# Mutations in a minibinder against a Labrus bergylta fucolectin-domain protein

Target, a fucolectin tachylectin-4 pentraxin-1 domain-containing protein from Labrus bergylta (possibly one domain of it): CLETHFVDVFIHFTWLHQGKGLLLDPLANVAPNGQATQSSLYANNVHAVNVINGDMTGLCSHTANQSSPWWKLDLLAVHRVRAVTIFNRPDCCPKRLIGAEILIGNSSSTEVTQNPRCGTISSVEGTLTHTFHCGDMEGRYVVVILPGQKRILSLCEVEVYPAVASGAEEGSNKEFINQFWPQECQ

Starting design, a 67-residue minibinder: SAEREALDMIEGKHLLKEARVRLNKMKDSRRARRKFRRIQRLILRALRRGDFNVDRLRRRVREIISE

Co-folded model of the target and the binder:
Amino acid sequence: CLETHFVDVFIHFTWLHQGKGLLLDPLANVAPNGQATQSSLYANNVHAVNVINGDMTGLCSHTANQSSPWWKLDLLAVHRVRAVTIFNRPDCCPKRLIGAEILIGNSSSTEVTQNPRCGTISSVEGTLTHTFHCGDMEGRYVVVILPGQKRILSLCEVEVYPAVASGAEEGSNKEFINQFWPQECQ
Amino acid sequence: SAEREALDMIEGKHLLKEARVRLNKMKDSRRARRKFRRIQRLILRALRRGDFNVDRLRRRVREIISE
Repeated sequence: CLETHFVDVFIHFTWLHQGKGLLLDPLANVAPNGQATQSSLYANNVHAVNVINGDMTGLCSHTANQSSPWWKLDLLAVHRVRAVTIFNRPDCCPKRLIGAEILIGNSSSTEVTQNPRCGTISSVEGTLTHTFHCGDMEGRYVVVILPGQKRILSLCEVEVYPAVASGAEEGSNKEFINQFWPQECQ
Repeated sequence: SAEREALDMIEGKHLLKEARVRLNKMKDSRRARRKFRRIQRLILRALRRGDFNVDRLRRRVREIISE
């Protein structure tokens, strides 16, 4: 039977199948391929890159207490962004994230007016994850900004899921699920 | 639609990741693994049937963890 590693199998699946010649995987997270920066640094080990290393249980990123802190990801190319997921810290201070805006576009500016907004985190109750369906938005940059005075932006993971290049590949999601479902205990 | 199915798969992955974070805090690792397998089956069944509702599944996941 499939064991306790199933979450890792879900996440690892895109890596293995990219190595087998798949052109695109609808579940491919492209954030780790990019370059992350942030507006300030709370301490020596809470750098922007912690947010794209694939491990939400490790170190997070934290800005200093400042006006409108931000975190910015350069995807290094324009992507059509299907979804962005924000993982909040699990240990304390969940409300810090309330009011954060997710911007996607082609401007390297972090100002809220310089790239279209995909979403806003309006509540943190009951969940560590906030997934925004960005639909038809295209962009090279993903910006998470927390407007206002005396704010700290804390992020533990950001994932970016691009749209697939063809409808035939999107139509294979059910086959992907069915391939792994029957293997559980038969 | 194919786009809705992809979004549901992304949401399902995140429910599993959140469950893993919460269950890893349990002292009884055997019980945590059983709860995790229950959650996996719940989410995969919803994805297969096409009746995926993230708010309902999140509530069910938290109920399972709390048992």

The site centres on target strands carrying Arg82, Thr85, Phe87, Thr129, Thr131, His133, Glu159 and Tyr161, with the Thr127–Leu128 loop alongside. The binder lays its first helix across this surface, from its Glu3 beside target Arg82 to its Val21 against target Met56, Pro90 and Leu128. Its second and third helices touch the target more sparingly.

All structures and effects here are computed rather than measured, with each effect coming from a comparison of predicted interfaces. Every variant is made from the running best, initially the starting design, and judged against it.

## Variant 1: E5R and M9R

With E5R and M9R together, predicted binding stays about where it was. Both positions lie in the binder's first helix. Position 5 has no steady target contact as either glutamate or arginine. Binder Met9 rests against target Leu27 and Phe176, whereas Arg9 only grazes target Pro26. The pose shifts, and binder Leu44 leaves target Phe10. The contacts do not explain why giving up this hydrophobic packing has so little net effect. Neither mutation is kept.

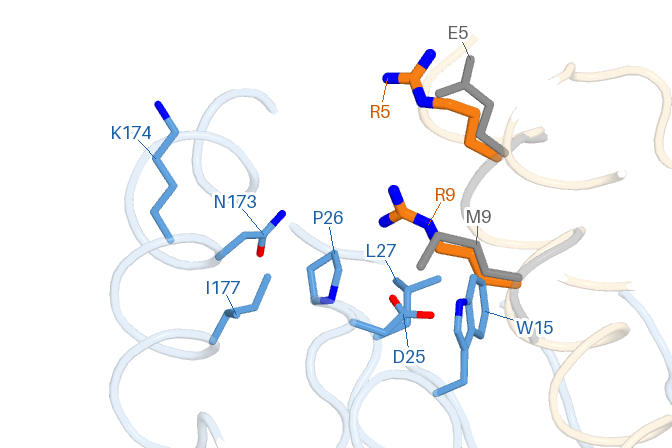
M9R and E5R near target Pro26, Leu27 and Asn173, with old side chains in gray, new ones in orange and target residues in blue. Only one of the repeated predictions is pictured each time, with dashes for its possible hydrogen bonds; only those that persist from model to model count as bonds in the text.

## Variant 2: K13M and E18L

In the K13M/E18L variant, predicted recognition of the target is far poorer, and the model cannot place the binder reliably. In the running best, binder Lys13, midway along the first helix, merely brushes target Leu27 and Tyr161. Binder Glu18, further along, hydrogen-bonds to target Thr127 and the Leu128 backbone while lying against both residues. A leucine side chain cannot form those bonds, which is a plausible cause, although the mutations are not tested separately. Both are discarded.

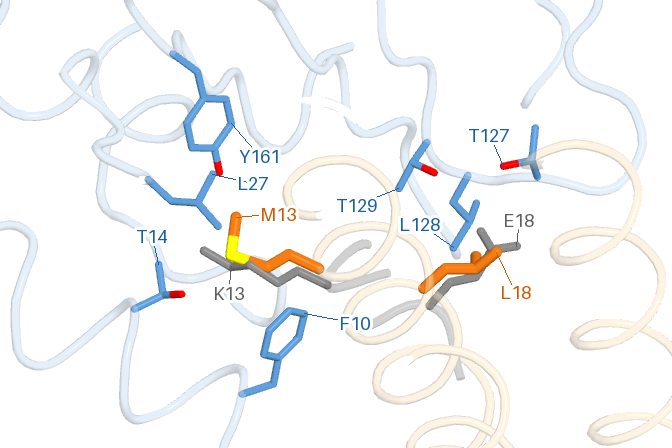
K13M and E18L, with target Leu27, Tyr161, Thr127 and Leu128.

## Variant 3: E3R

For E3R, the prediction is weaker binding than the running best. Binder Glu3, near the start of the first helix, lies against target Arg82 and forms a salt bridge with it. With Arg3, no dependable pose emerges. Reversing the charge probably turns an attraction into a repulsion between arginines. Glu3 stays.

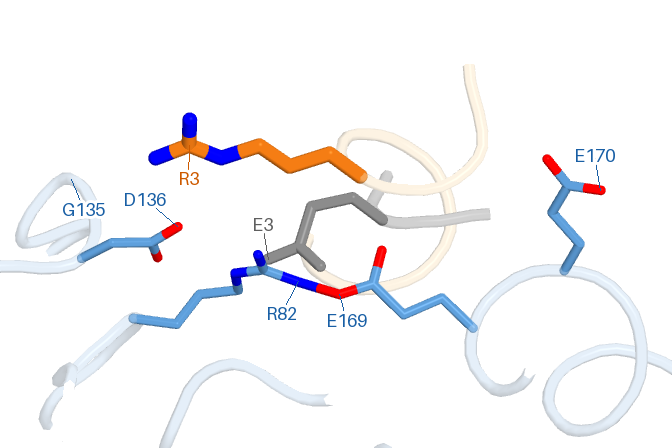
E3R, with target Arg82, Asp136 and Glu169.

## Variant 4: A6N

A6N leaves predicted affinity diminished relative to the running best. Binder Ala6, one helical turn from Glu3, also sits against target Arg82, and the Asn6 variant has no well-defined placement. The position may favor nonpolar packing, since a polar amide is costly to bury without hydrogen-bond partners. The mutation is dropped.

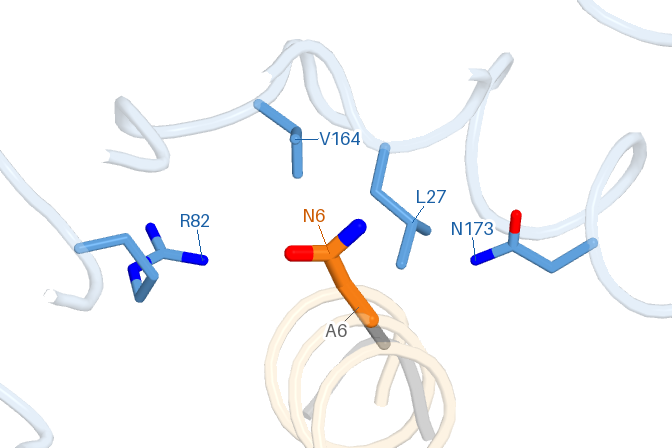
A6N, with target Leu27, Arg82 and Asn173.

## Variant 5: E5R

With E5R alone, modelled binding stays roughly level. Neither Glu5 nor Arg5 of the binder holds a steady contact with the target, so the charge reversal appears to have little to act on in this pose. Read alongside variant 1, this suggests that M9R also has little effect on the starting design. The running best is unchanged.

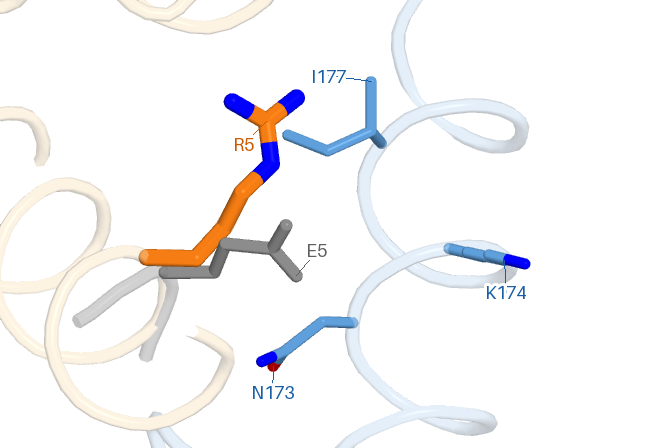
E5R, with target Asn173, Lys174 and Ile177.

## Variant 6: A6I

In the A6I variant, predicted recognition of the target is better. Where binder Ala6 reaches only target Arg82, Ile6 also meets target Pro26 and Glu169, and the pose shifts. The larger, branched hydrocarbon probably fills space that alanine leaves open, covering the proline ring and the aliphatic parts of the charged side chains. Together with A6N, this points to a preference for nonpolar bulk here. A6I is carried forward as the running best.

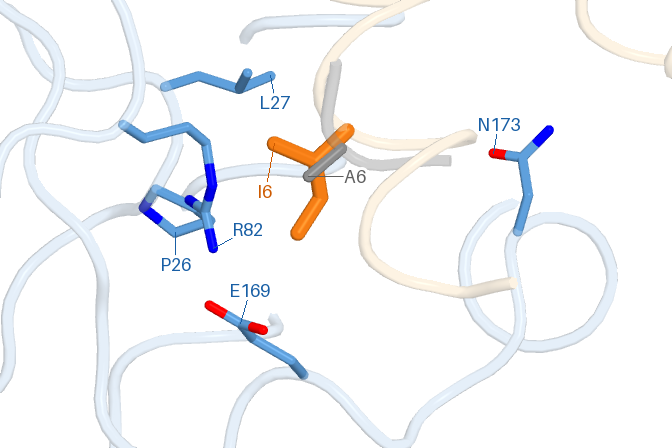
A6I, with target Pro26, Arg82 and Glu169.

## Variant 7: E3F and E18D

For E3F with E18D, the prediction is much weaker binding, without a trustworthy pose. In the running best, binder Glu3 keeps its salt bridge to target Arg82, though it also lies near the like charge of target Glu169. Binder Glu18 hydrogen-bonds to target Thr127, Thr129 and the Leu128 backbone. Phenylalanine removes the charge at position 3, while aspartate keeps it at position 18 but may be too short to serve the loop equally well. Either could contribute, and neither is retained.

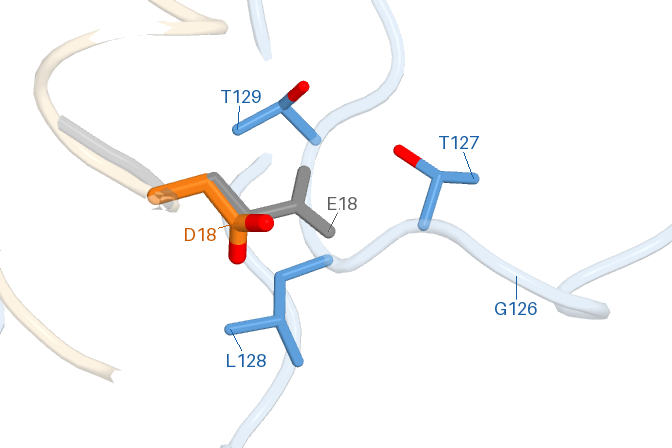
E18D near target Thr127, Leu128 and Thr129, with the variant laid onto the earlier design's pose.

## Variant 8: Q40F

Q40F lowers predicted affinity relative to the running best. Binder Gln40, in the second helix, makes only glancing contact with target Glu3. Phe40 settles against target Phe6, Val7 and Phe10, near the target's N-terminus. The chemistry looks well matched, so the contacts do not account for the decline, and added hydrophobic contact is evidently no guarantee of a better prediction. Gln40 stays.

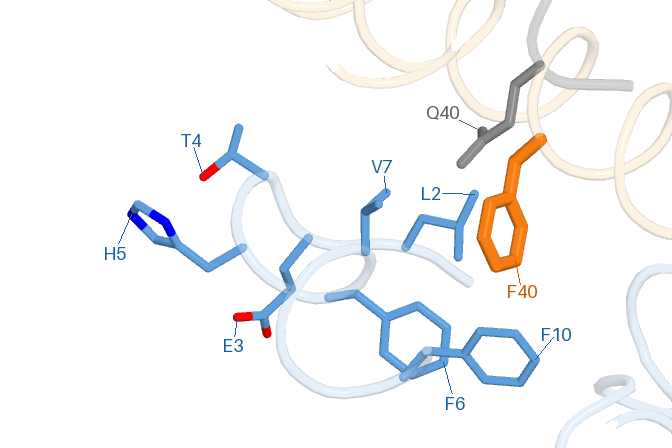
Q40F, with target Glu3, Phe6, Val7 and Phe10.

## Variant 9: E18S

With E18S, predicted binding goes down. Binder Ser18 only skims target Leu128, giving up the hydrogen bonds that Glu18 makes to target Thr127, Thr129 and the Leu128 backbone. Binder Arg62, in the third helix, also loses contact with target Gly126. Serine is polar but apparently too short to span the gap to the loop. This single mutation shows that position 18 matters in its own right, and it is not kept.

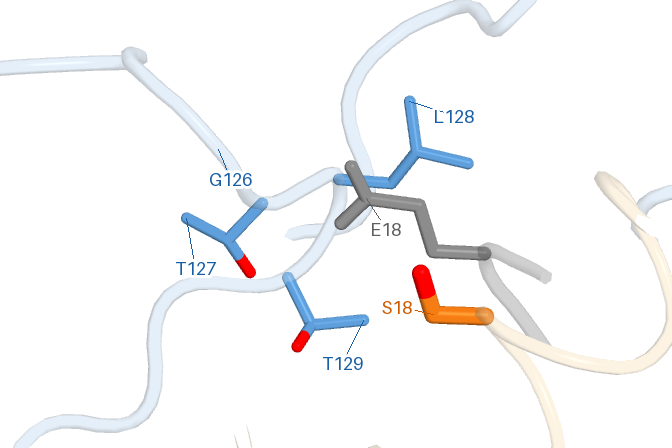
E18S, with target Gly126, Thr127, Leu128 and Thr129.

## Variant 10: E18M

In the E18M variant, modelled recognition of the target is poorer. Binder Met18 is long enough to lie against target Met56, Phe87, Leu128 and Thr129, but it makes none of the glutamate's hydrogen bonds. Binder His14 also loses its packing against target Thr129 and Tyr161, and binder Val21 leaves target Pro90. Taken with E18S, this suggests that the loop needs both reach and a good hydrogen-bond acceptor, which glutamate combines. Glu18 remains.

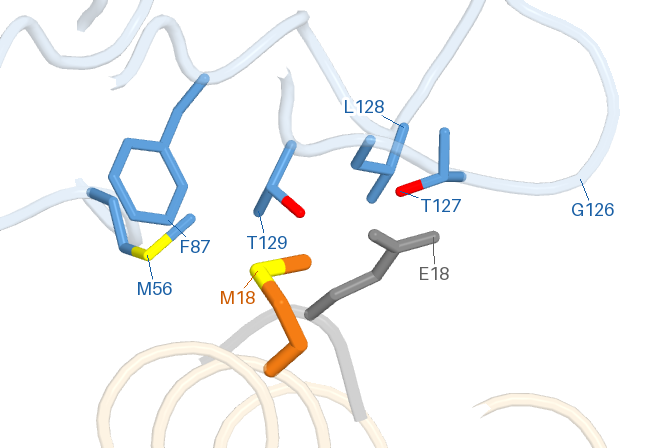
E18M, with target Met56, Phe87, Leu128 and Thr129.

## Variant 11: E5R

For E5R on the A6I background, the prediction is much stronger binding than the running best. In that background, binder Glu5 already touches target Asn173 and hydrogen-bonds to its backbone. Arg5 also hydrogen-bonds to and lies against Asn173, and it extends to target Phe176. The pose shifts: binder Ile6 gains target Phe176, binder Met9 gains target Phe180 and Trp181, and binder Ile10 leaves target Leu27.

Arginine's long chain and flat guanidinium group suit an aromatic neighbor, and they may help seat the binder against the target's C-terminal helical region. The same mutation is about neutral in variant 5, where position 5 has no steady partner, so the benefit probably depends on the pose that Ile6 sets up. E5R joins A6I in the running best.

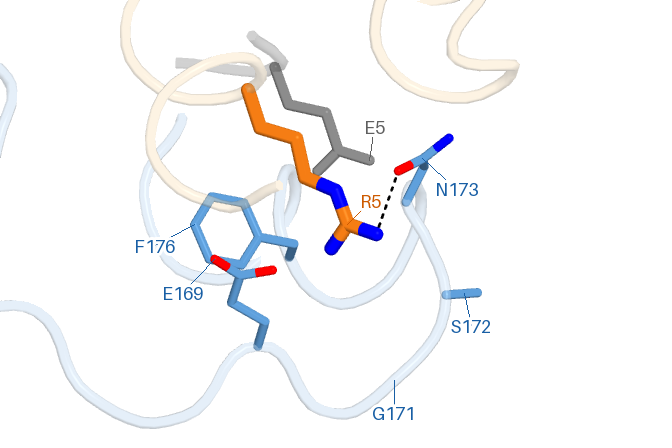
E5R, with target Glu169, Asn173 and Phe176.

## Variant 12: E3W and K13W

E3W with K13W sharply diminishes predicted affinity, and the binder's position becomes uncertain. In the running best, binder Glu3 forms its salt bridge with target Arg82, and binder Lys13 hydrogen-bonds to target Tyr161. Tryptophan cannot supply the salt bridge, and its rigid bulk may crowd either site. The loss cannot be assigned to one mutation, and both are discarded.

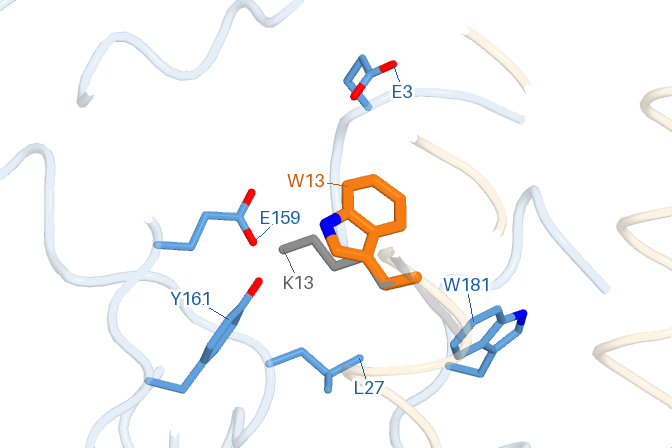
K13W near target Leu27, Glu159 and Tyr161, with the variant laid onto the earlier design's pose.

## Variant 13: H14M and R20K

With H14M and R20K, predicted binding goes up. Binder His14, in the middle of the first helix, hydrogen-bonds to target Thr85, Thr131, Glu159 and Tyr161 and also rests on target Phe87 and Thr129. Met14 keeps only packing against Thr85 and Thr129. Binder Arg20 has no steady contact, and Lys20 just brushes target Leu2. Meanwhile, binder Lys13 gains a salt bridge with target Glu159.

One reading is that methionine covers the threonines without burying a polar ring and leaves Glu159 free to pair with Lys13. The change at position 14 is the more conspicuous, but neither mutation is isolated. Both are carried forward into the running best.

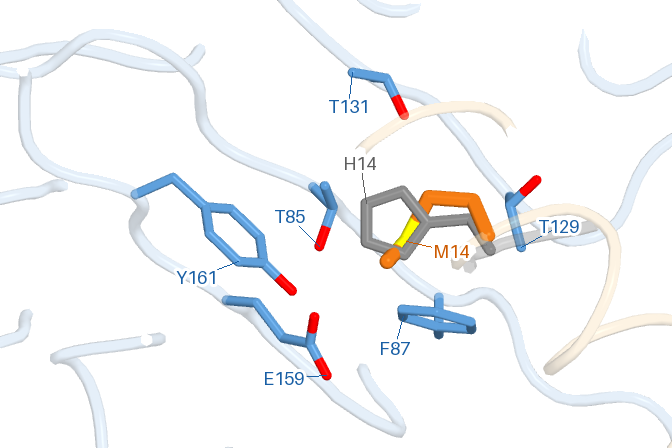
H14M, with target Thr85, Thr129, Glu159 and Tyr161.

## Variant 14: E11D and E18N

In the E11D/E18N variant, predicted recognition of the target is far poorer. Binder Asp11, in the first helix, keeps the hydrogen bond from Glu11 to target His133 but no longer rests on target Thr131. Binder Asn18 keeps the bond to the target Leu128 backbone, losing those to Thr127 and the Thr129 backbone along with the packing.

The pose shifts. Binder Ile10 gains target Leu27 and Ala83, and binder Lys13 meets target Thr14, but binder Arg5 leaves target Asn173 and binder Ala2 leaves target Phe176. Shortening both side chains may pull the helix out of its favored position, though their separate shares are unknown. Neither mutation is kept.

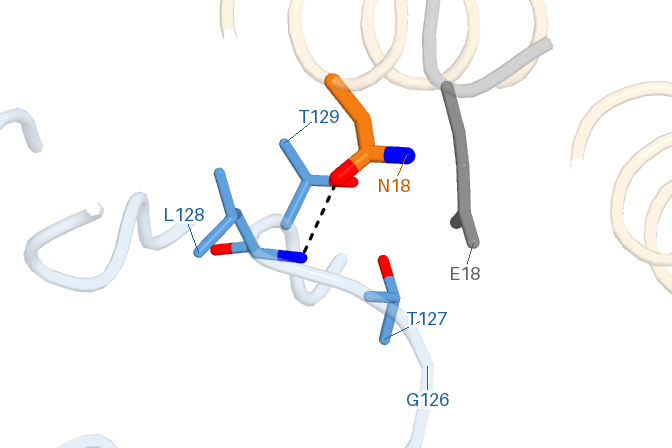
E18N, with target Thr127, Leu128 and Thr129.

## Variant 15: E3Q and L47Y

For E3Q with L47Y, the prediction is weaker binding than the running best. Binder Gln3 still lies against target Arg82 but cannot form the salt bridge. In the second helix, binder Leu47 touches target Ile177 and Trp181, whereas Tyr47 keeps only Ile177. As the pose shifts, binder Ala2 moves from target Phe176 to Glu169, and binder Arg62 comes against target Gly126. Binder Arg5 loses its hydrogen bond to target Asn173 and its contact with Phe176. The missing charge, a poorer fit of the tyrosine ring, or both may be responsible. Both mutations are dropped.

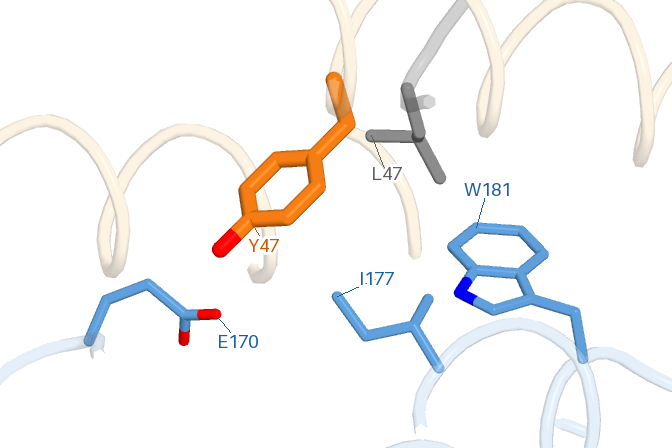
L47Y, with target Ile177 and Trp181.

## The final design

The best design overall is variant 13, which carries E5R, A6I, H14M and R20K. It is predicted to bind far better than the starting design, and its interface is modelled with confidence.

Final sequence: SAERRILDMIEGKMLLKEAKVRLNKMKDSRRARRKFRRIQRLILRALRRGDFNVDRLRRRVREIISE

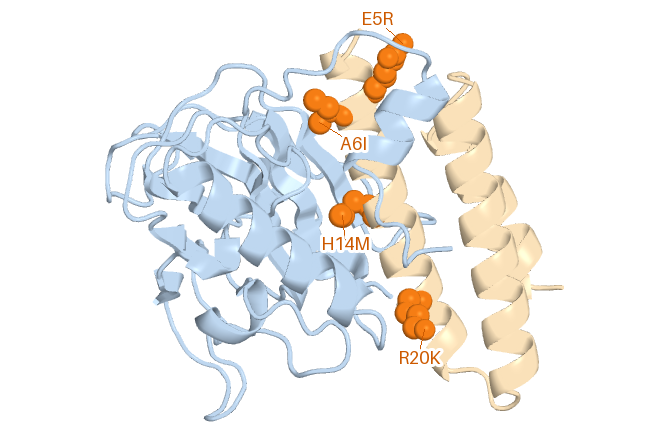
The whole final complex, with the target in pale blue, the binder in pale orange and the side chains that differ from the start as orange spheres.

## What the predictions favor against this target

The predictions favor a first helix held by a glutamate near each end of its contact face. Binder Glu3 pairs with target Arg82, and binder Glu18 hydrogen-bonds to the target's Thr127–Thr129 segment. Every variant that replaces either one fares worse, including single mutations at both positions.

Near the start of that helix, they favor a bulky nonpolar residue at binder position 6, against target Pro26, Arg82 and Phe176. With that isoleucine in place, they favor arginine at position 5, against target Asn173 and Phe176. Binder Met9, Leu16, Ile43, Leu44 and Leu47 surround target Trp181 with hydrophobic side chains in the final model, although their individual contributions to this pose are not established.

In the middle of the helix, the favored arrangement has binder Met14 over target Thr85 and Thr129, with binder Lys13 and Lys17 paired to target Glu159 and binder Glu11 reaching target His133. The support for Met14 comes only in combination with Lys20.

The predictions disfavor charge reversal at binder position 3, a polar amide at position 6, shorter or nonpolar side chains at position 18, and phenylalanine at position 40. Replacing binder Lys13, Glu11 or Leu47 also fares poorly, but is tested only alongside the loss of Glu3 or Glu18, so those positions remain open questions.